User: Here is the target, a Mu-like prophage FluMu N-terminal domain-containing protein from Hyphomicrobiales: MKTVTILSDFSGYPNGKDERVFAKGDEPELSNEYADLLVSKGLAREVATPKSPAKAEPATPAQKDADA

And here is the starting design, an 80-residue minibinder: SNMSLKEMERIFDAMFRDLMRILRENGASGEVFAITYGYRGTFKRAVRAGDKPKAAALFDDFRDYYLFLKMKAAARAANN

Modelled complex:
């Protein structure tokens, strides 16, 4: 399981059976596979507070959204 | 999309067969197989109900799931 930040409104079927609605700004816990899929589609990003923020993001997560 | 239900079903079945091959070849977990069969059952029910918006949503979700897993399998093979 991993947590992601949802970047746009959409719905999907994380288990292939049950529709799940996601809203922009949601931070659900999802299976690693589904979370990775959403990231690859640009519908989510992994929680962007890694142990080394200066490395991947020279600014805070909020600045990352504002600077992007 | 403007794809007919019949056309969506044909393409879905082809993707499903290829994904099942990939999952077997890569030793996928029973959970991944269950999710994959879940997509098929839910999609087929939507097609039989004539619910094109639902069938299209499931088709798009499954296609992206399939292409993602196929890409990961191909990347592993390329690194071999």
């Amino acid at each position: 399981m991993k947590t992601v930040t949802i970047l746009s409104d959409f719905s999907g079927y994380p288990n292939g059976k049950d529709e799940r609605v996601f809203a922009k700004g949601d931070e659900p816990e999802l299976s690693n596979e589904y979370a990775d899929l959403l990231v690859s589609k640009g519908l989510a990003r992994e929680v962007a507070t890694p142990k080394s923020p200066a490395k991947a993001e020279p600014a805070t997560p909020a600045q990352k959204d504002a600077d992007a | 999309s403007n794809m007919s239900l019949k056309e969506m079903e044909r393409i879905f079945d082809a993707m499903f067969r290829d994904l099942m091959r990939i999952l077997r070849e890569n030793g996928a977990s029973g959970e991944v197989f269950a999710i994959t069969y879940g997509y098929r059952g839910t999609f087929k029910r939507a097609v039989r109900a004539g619910d094109k918006p639902k069938a299209a949503a499931l088709f798009d979700d499954f296609r992206d799931y399939y292409l993602f897993l196929k890409m990961k399998a191909a990347a592993r093979a390329a690194n071999n």

Where do they meet?

Reply: Binder helices 2 and 3 cover a target loop, Y13 to K17, and a target helix, E33 to K41. All structures and outcomes here are computed predictions, not measurements.

User: What does T42->S + K54->R do to the binder?

Reply: T42, in helix 2, hydrogen-bonds to the target's G16 backbone, while K54, in helix 3, grazes target Y13. Predicted affinity is lower, with no reliable pose. Serine keeps the hydroxyl but lacks threonine's methyl, which may matter, though either mutation could be responsible.

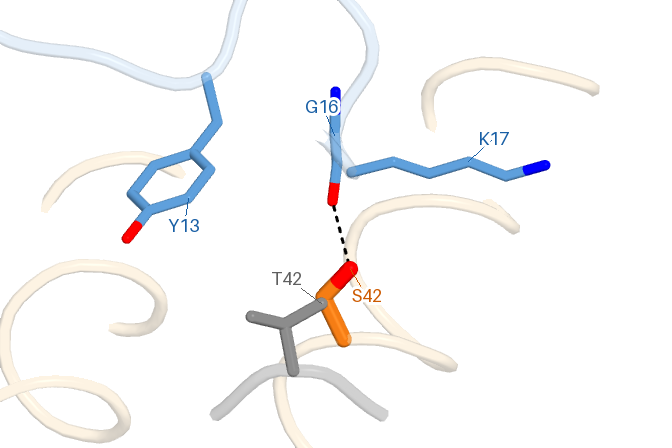
T42->S near target Y13, G16 and K17, with the old side chain gray, the new orange and target residues blue. The close-ups each come from a single predicted structure, whose polar contacts are dashed; the discussion ignores those that don't recur across predictions.

User: And K6->A + K54->R + A57->G?

Reply: K6, in helix 1, and A57, in helix 3, have no steady contact, and K54 brushes target Y13. This is a poorer predicted binder, with an uncertain placement that the old contacts do little to explain.

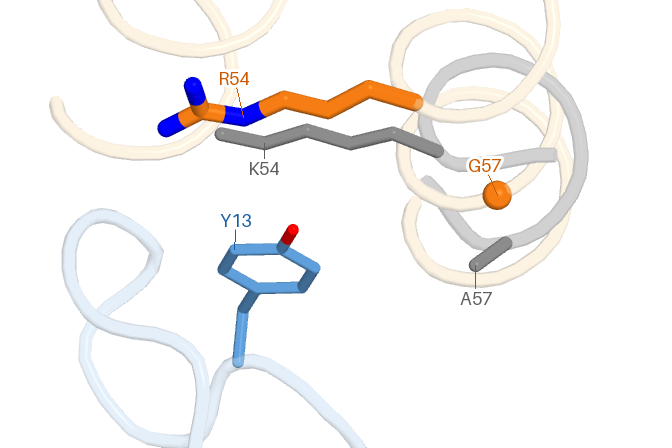
K54->R and A57->G near target Y13.

User: What about G38->S + M71->R?

Reply: G38, in helix 2, skims target N15, G16 and K17, while M71, in helix 3, has no lasting contact. Predicted affinity is higher, making this the best design so far. S38 rests against target G16, binder T42 gains contact with target K17, and R71 stays free. Serine plausibly fills a small gap beside the loop, though the mutations are not separated.

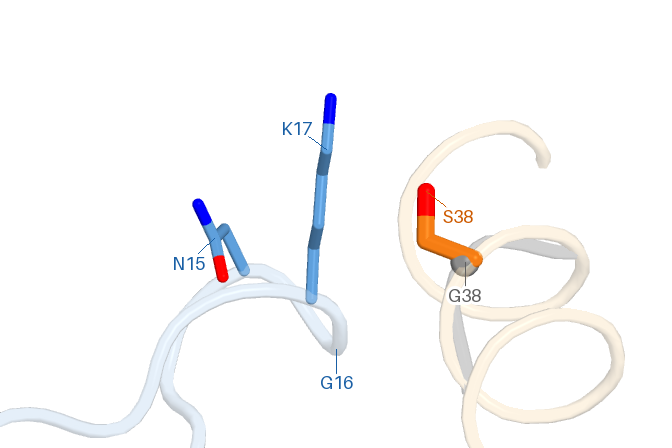
G38->S near target N15, G16 and K17, with the old binder overlaid on the new pose.

User: Building on that, I35->Q + D64->A?

Reply: I35, in helix 2, lies against target N15, and D64, in helix 3, forms a salt bridge with target K41. Predicted affinity is far lower, with no dependable pose. Alanine cannot pair with lysine, and flexible, polar glutamine may fit less snugly than isoleucine.

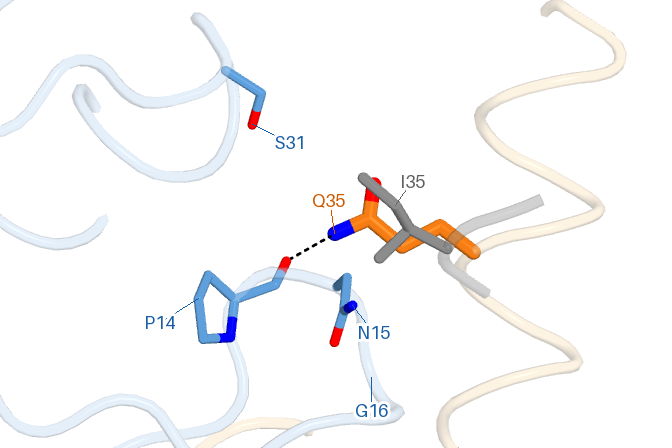
I35->Q near target P14, N15 and G16.

User: How does Y37->K + R48->K + P53->I fare?

Reply: None of these holds a contact from helix 2 or 3. Predicted affinity is about the same, and the mutant is not kept. The replacements also stay clear of the target, which probably explains the tolerance.

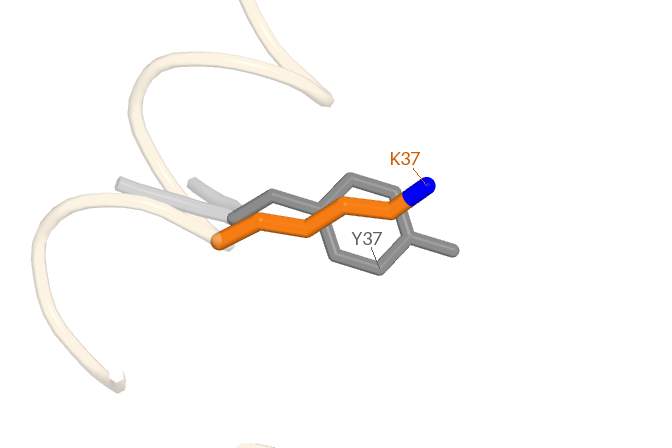
Y37->K, with no target residue close enough to draw.

User: And K54->I + A57->T + F68->L?

Reply: In the best design so far, K54 and A57 graze target Y13, while F68, in helix 3, lies across target D36, L37 and S40. The mutant is a far poorer predicted binder and lacks a convincing pose. Leucine may cover that helix less well than a flat ring, but the other mutations could contribute.

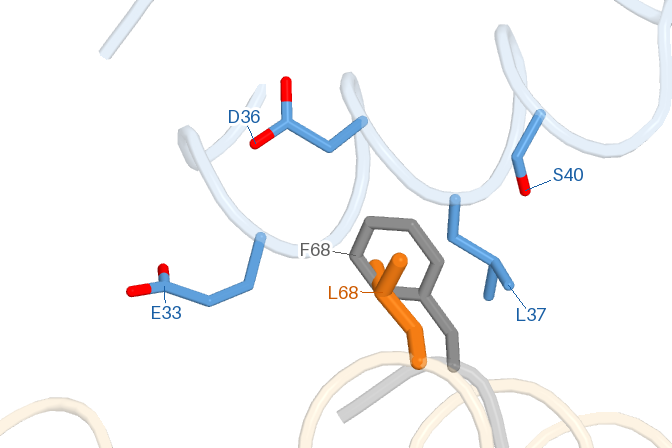
F68->L near target E33, D36, L37 and S40.

User: What happens with Y39->I + D61->N + F68->Y?

Reply: Y39, in helix 2, and D61, in helix 3, both hydrogen-bond to the target's Y13 backbone. Y39 also meets target G16, through packing and a backbone hydrogen bond, and F68 covers the target helix. Predicted affinity is much lower, and the placement is unreliable. Isoleucine has no hydroxyl, asparagine drops the charge, and tyrosine adds a polar tip, so both patches may suffer.

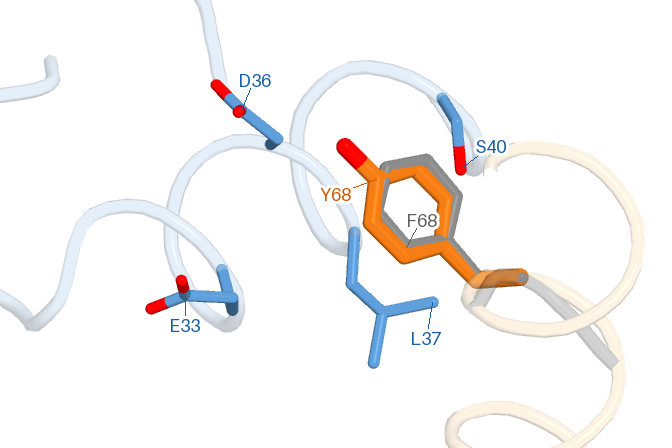
F68->Y near target D36, L37 and S40, overlaid on the earlier pose.

User: What of L58->Y + D64->Q + F68->R?

Reply: L58, in helix 3, leans on target Y13, D64 pairs with target K41, and F68 sits on the target helix. This is a much poorer predicted binder, without a trustworthy pose. Likely costs include crowding at 58, the lost salt bridge, and a charge beside the target's nonpolar L37.

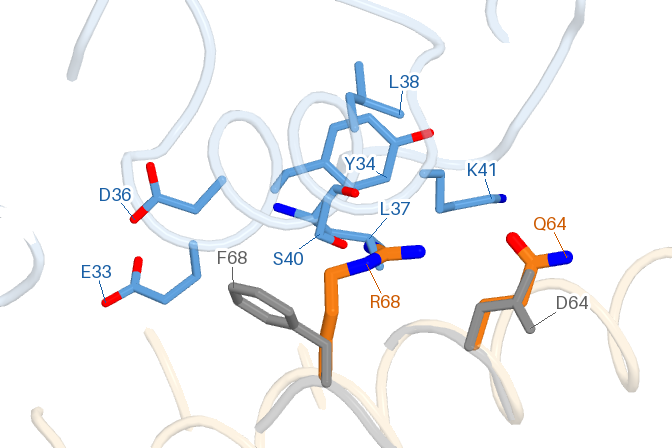
F68->R and D64->Q near target D36, L37, S40 and K41, overlaid on the earlier pose.

User: And K54->G + L69->F?

Reply: K54 brushes target Y13, and L69, in helix 3, rests on target E33. Predicted affinity is far lower, with no settled pose. Glycine may loosen the helix here, or phenylalanine may be too bulky beside the glutamate.

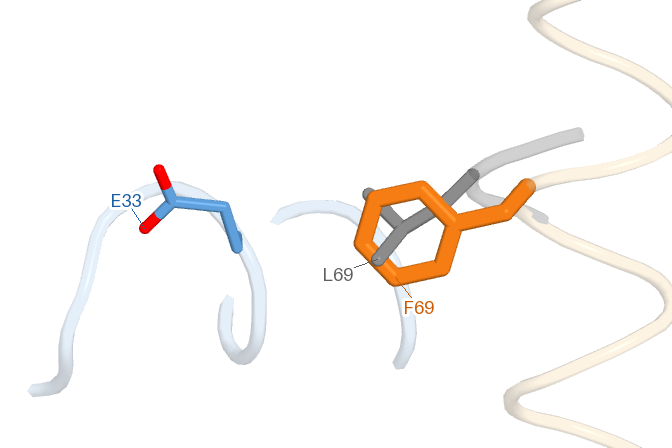
L69->F near target E33.

User: How about L58->M + K72->T?

Reply: L58 contacts target Y13, while K72, in helix 3, has no steady partner. The mutant is a far poorer predicted binder, its placement uncertain. Methionine's longer reach may fit badly against the ring, although threonine could also weaken the helix.

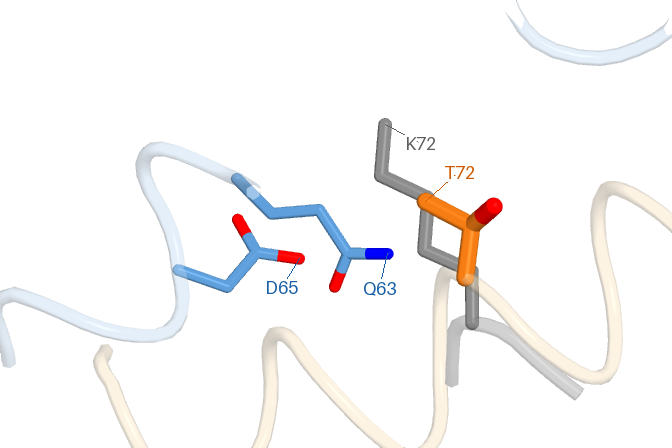
K72->T near target Q63 and D65, overlaid on the earlier pose.

User: What does E31->Q + K54->R do?

Reply: E31, in helix 2, skims target M1 and S31, and K54 skims target Y13. Predicted affinity is essentially unchanged, so neither is kept. Both light contacts persist, suggesting that similar side chains are interchangeable here and that K54->R may not have caused the earlier losses.

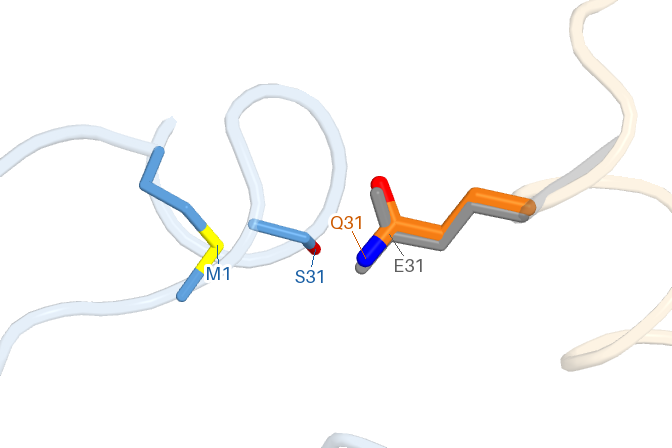
E31->Q near target M1 and S31.

User: And S38->G + V47->A + L69->I?

Reply: S38 sits against target G16, V47 in helix 2 has no steady contact, and L69 meets target E33. Predicted affinity is lower. G38 only grazes the loop and I69 loses its contact, although binder Y39 now leans on target Y13. The lost packing at either position could explain the decline.

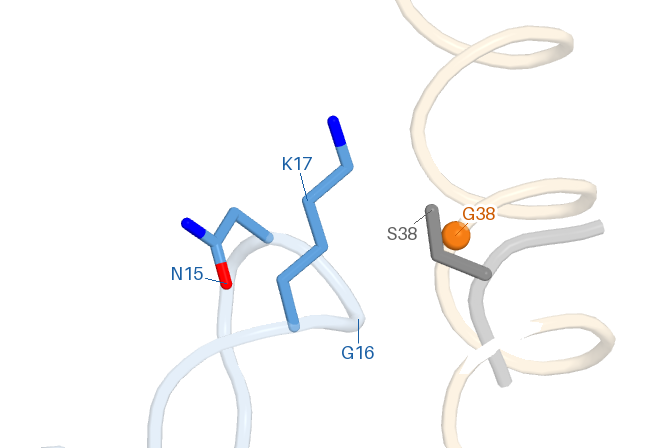
S38->G near target N15, G16 and K17.

User: What about Y39->P + A57->V + K72->T?

Reply: Y39 hydrogen-bonds to target Y13 and G16, A57 brushes target Y13, and K72 is free. This is a much poorer predicted binder, with no reliable pose. Proline lacks both the hydroxyl and a backbone NH and tends to bend helices, making it a likely contributor.

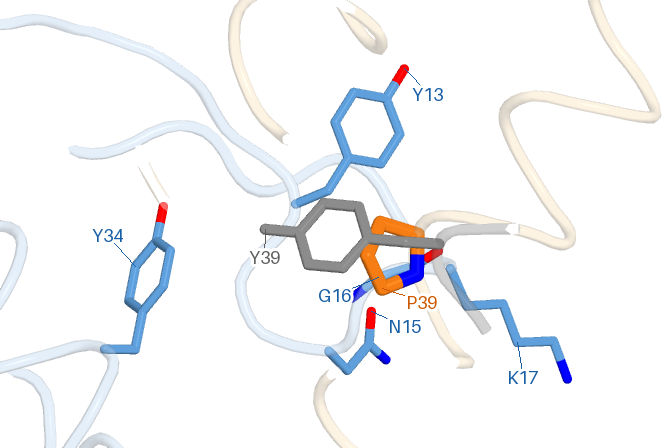
Y39->P near target Y13, G16 and Y34, overlaid on the earlier pose.

User: And S38->I + A57->I + L58->F?

Reply: S38 contacts target G16, A57 grazes target Y13, and L58 rests on that ring. Predicted affinity is far lower, and the pose is doubtful. Every replacement is larger, so together they may hold the binder off the loop.

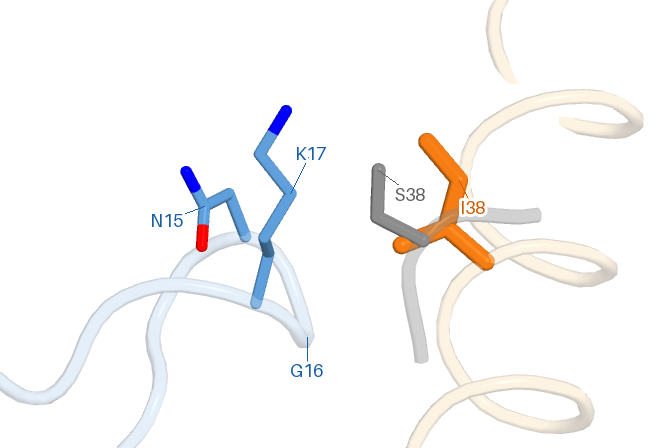
S38->I near target N15, G16 and K17.

User: How does F68->V + L69->F + K72->R do?

Reply: F68 covers target D36, L37 and S40, L69 meets target E33, and K72 has no regular partner. The mutant is a far poorer predicted binder, without a dependable placement. Moving the ring from 68 to 69 may leave a hollow at one position and crowd the next.

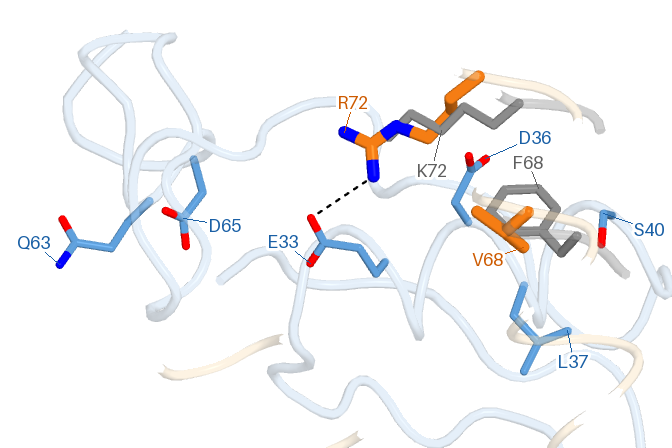
F68->V and K72->R near target D36, L37, S40, Q63 and D65.

User: What about K54->W + A57->G + L58->V?

Reply: K54 and A57 skim target Y13, and L58 leans on it. Predicted affinity is far higher, and this becomes the best design so far. W54 and G57 still only graze the ring, and V58 rests on it. Binder Y39 now packs against target Y13, while binder D61 gains contact with target G12 and a hydrogen bond to target Y34. Smaller residues at 57 and 58 may let the loop settle closer, but no mutation earns the credit alone.

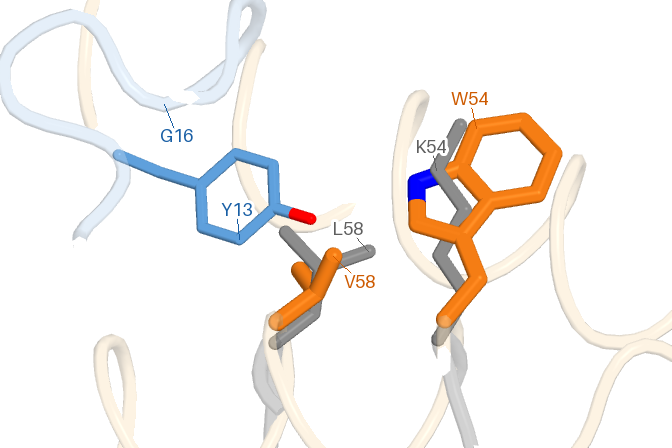
L58->V and K54->W near target Y13 and G16.

User: From there, T42->S + W54->R + V58->L?

Reply: T42 hydrogen-bonds to target G16 and touches target K17, W54 brushes target Y13, and V58 sits against it. Predicted affinity is much lower. S42 keeps the hydrogen bond but loses target K17, while R54 and L58 contact the ring much as before. Binder I35, Y39 and D61 lose their packing against target N15, Y13 and Y34, respectively. The missing methyl and longer leucine may unseat the loop.

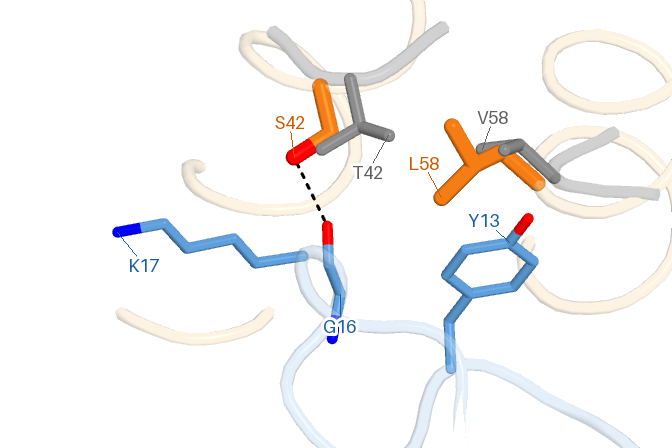
T42->S and V58->L near target Y13, G16 and K17.

User: And W54->R + K70->R?

Reply: W54 grazes target Y13, and K70, in helix 3, has no steady contact. This is a poorer predicted binder. The contacts look unchanged and do not explain why. Since K70->R is conservative, the tryptophan probably helps.

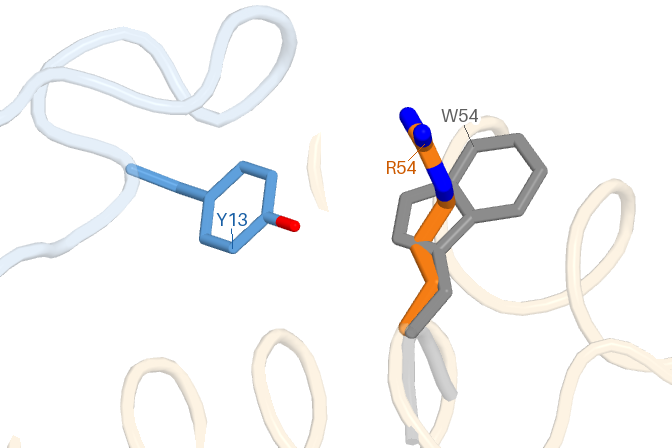
W54->R near target Y13.

User: Which design is best overall?

Reply: The one carrying G38->S + M71->R + K54->W + A57->G + L58->V, a far better predicted binder than the start, with a confidently modelled interface: SNMSLKEMERIFDAMFRDLMRILRENGASGEVFAITYSYRGTFKRAVRAGDKPWAAGVFDDFRDYYLFLKRKAAARAANN

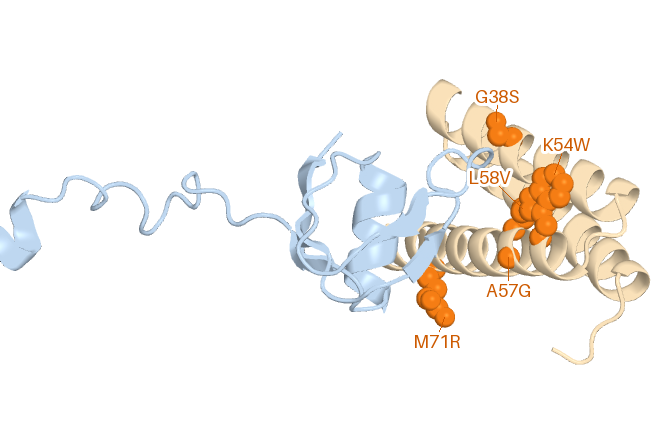
The final complex, target pale blue and binder pale orange, with side chains that differ from the start as orange spheres.

User: So what does this target want from a binder?

Reply: At the target's Y13 to K17 loop, the predictions favor a close fit with hydrogen bonds to its backbone. The binder supplies these through tyrosine at 39, threonine at 42 and aspartate at 61, which also bonds to target Y34. Isoleucine at 35 and a small serine at 38 add packing. Around target Y13, the favored combination is tryptophan at 54, glycine at 57 and valine at 58.

On the target helix, they favor aspartate at binder 64 for target K41, phenylalanine at 68 across target D36, L37 and S40, and leucine at 69 against target E33.

They disfavor bulk at binder 38, 57, 58 and 69, proline at 39, and losing the charge at 64 or the phenylalanine at 68. Because the mutations come in groups, each single preference remains an inference.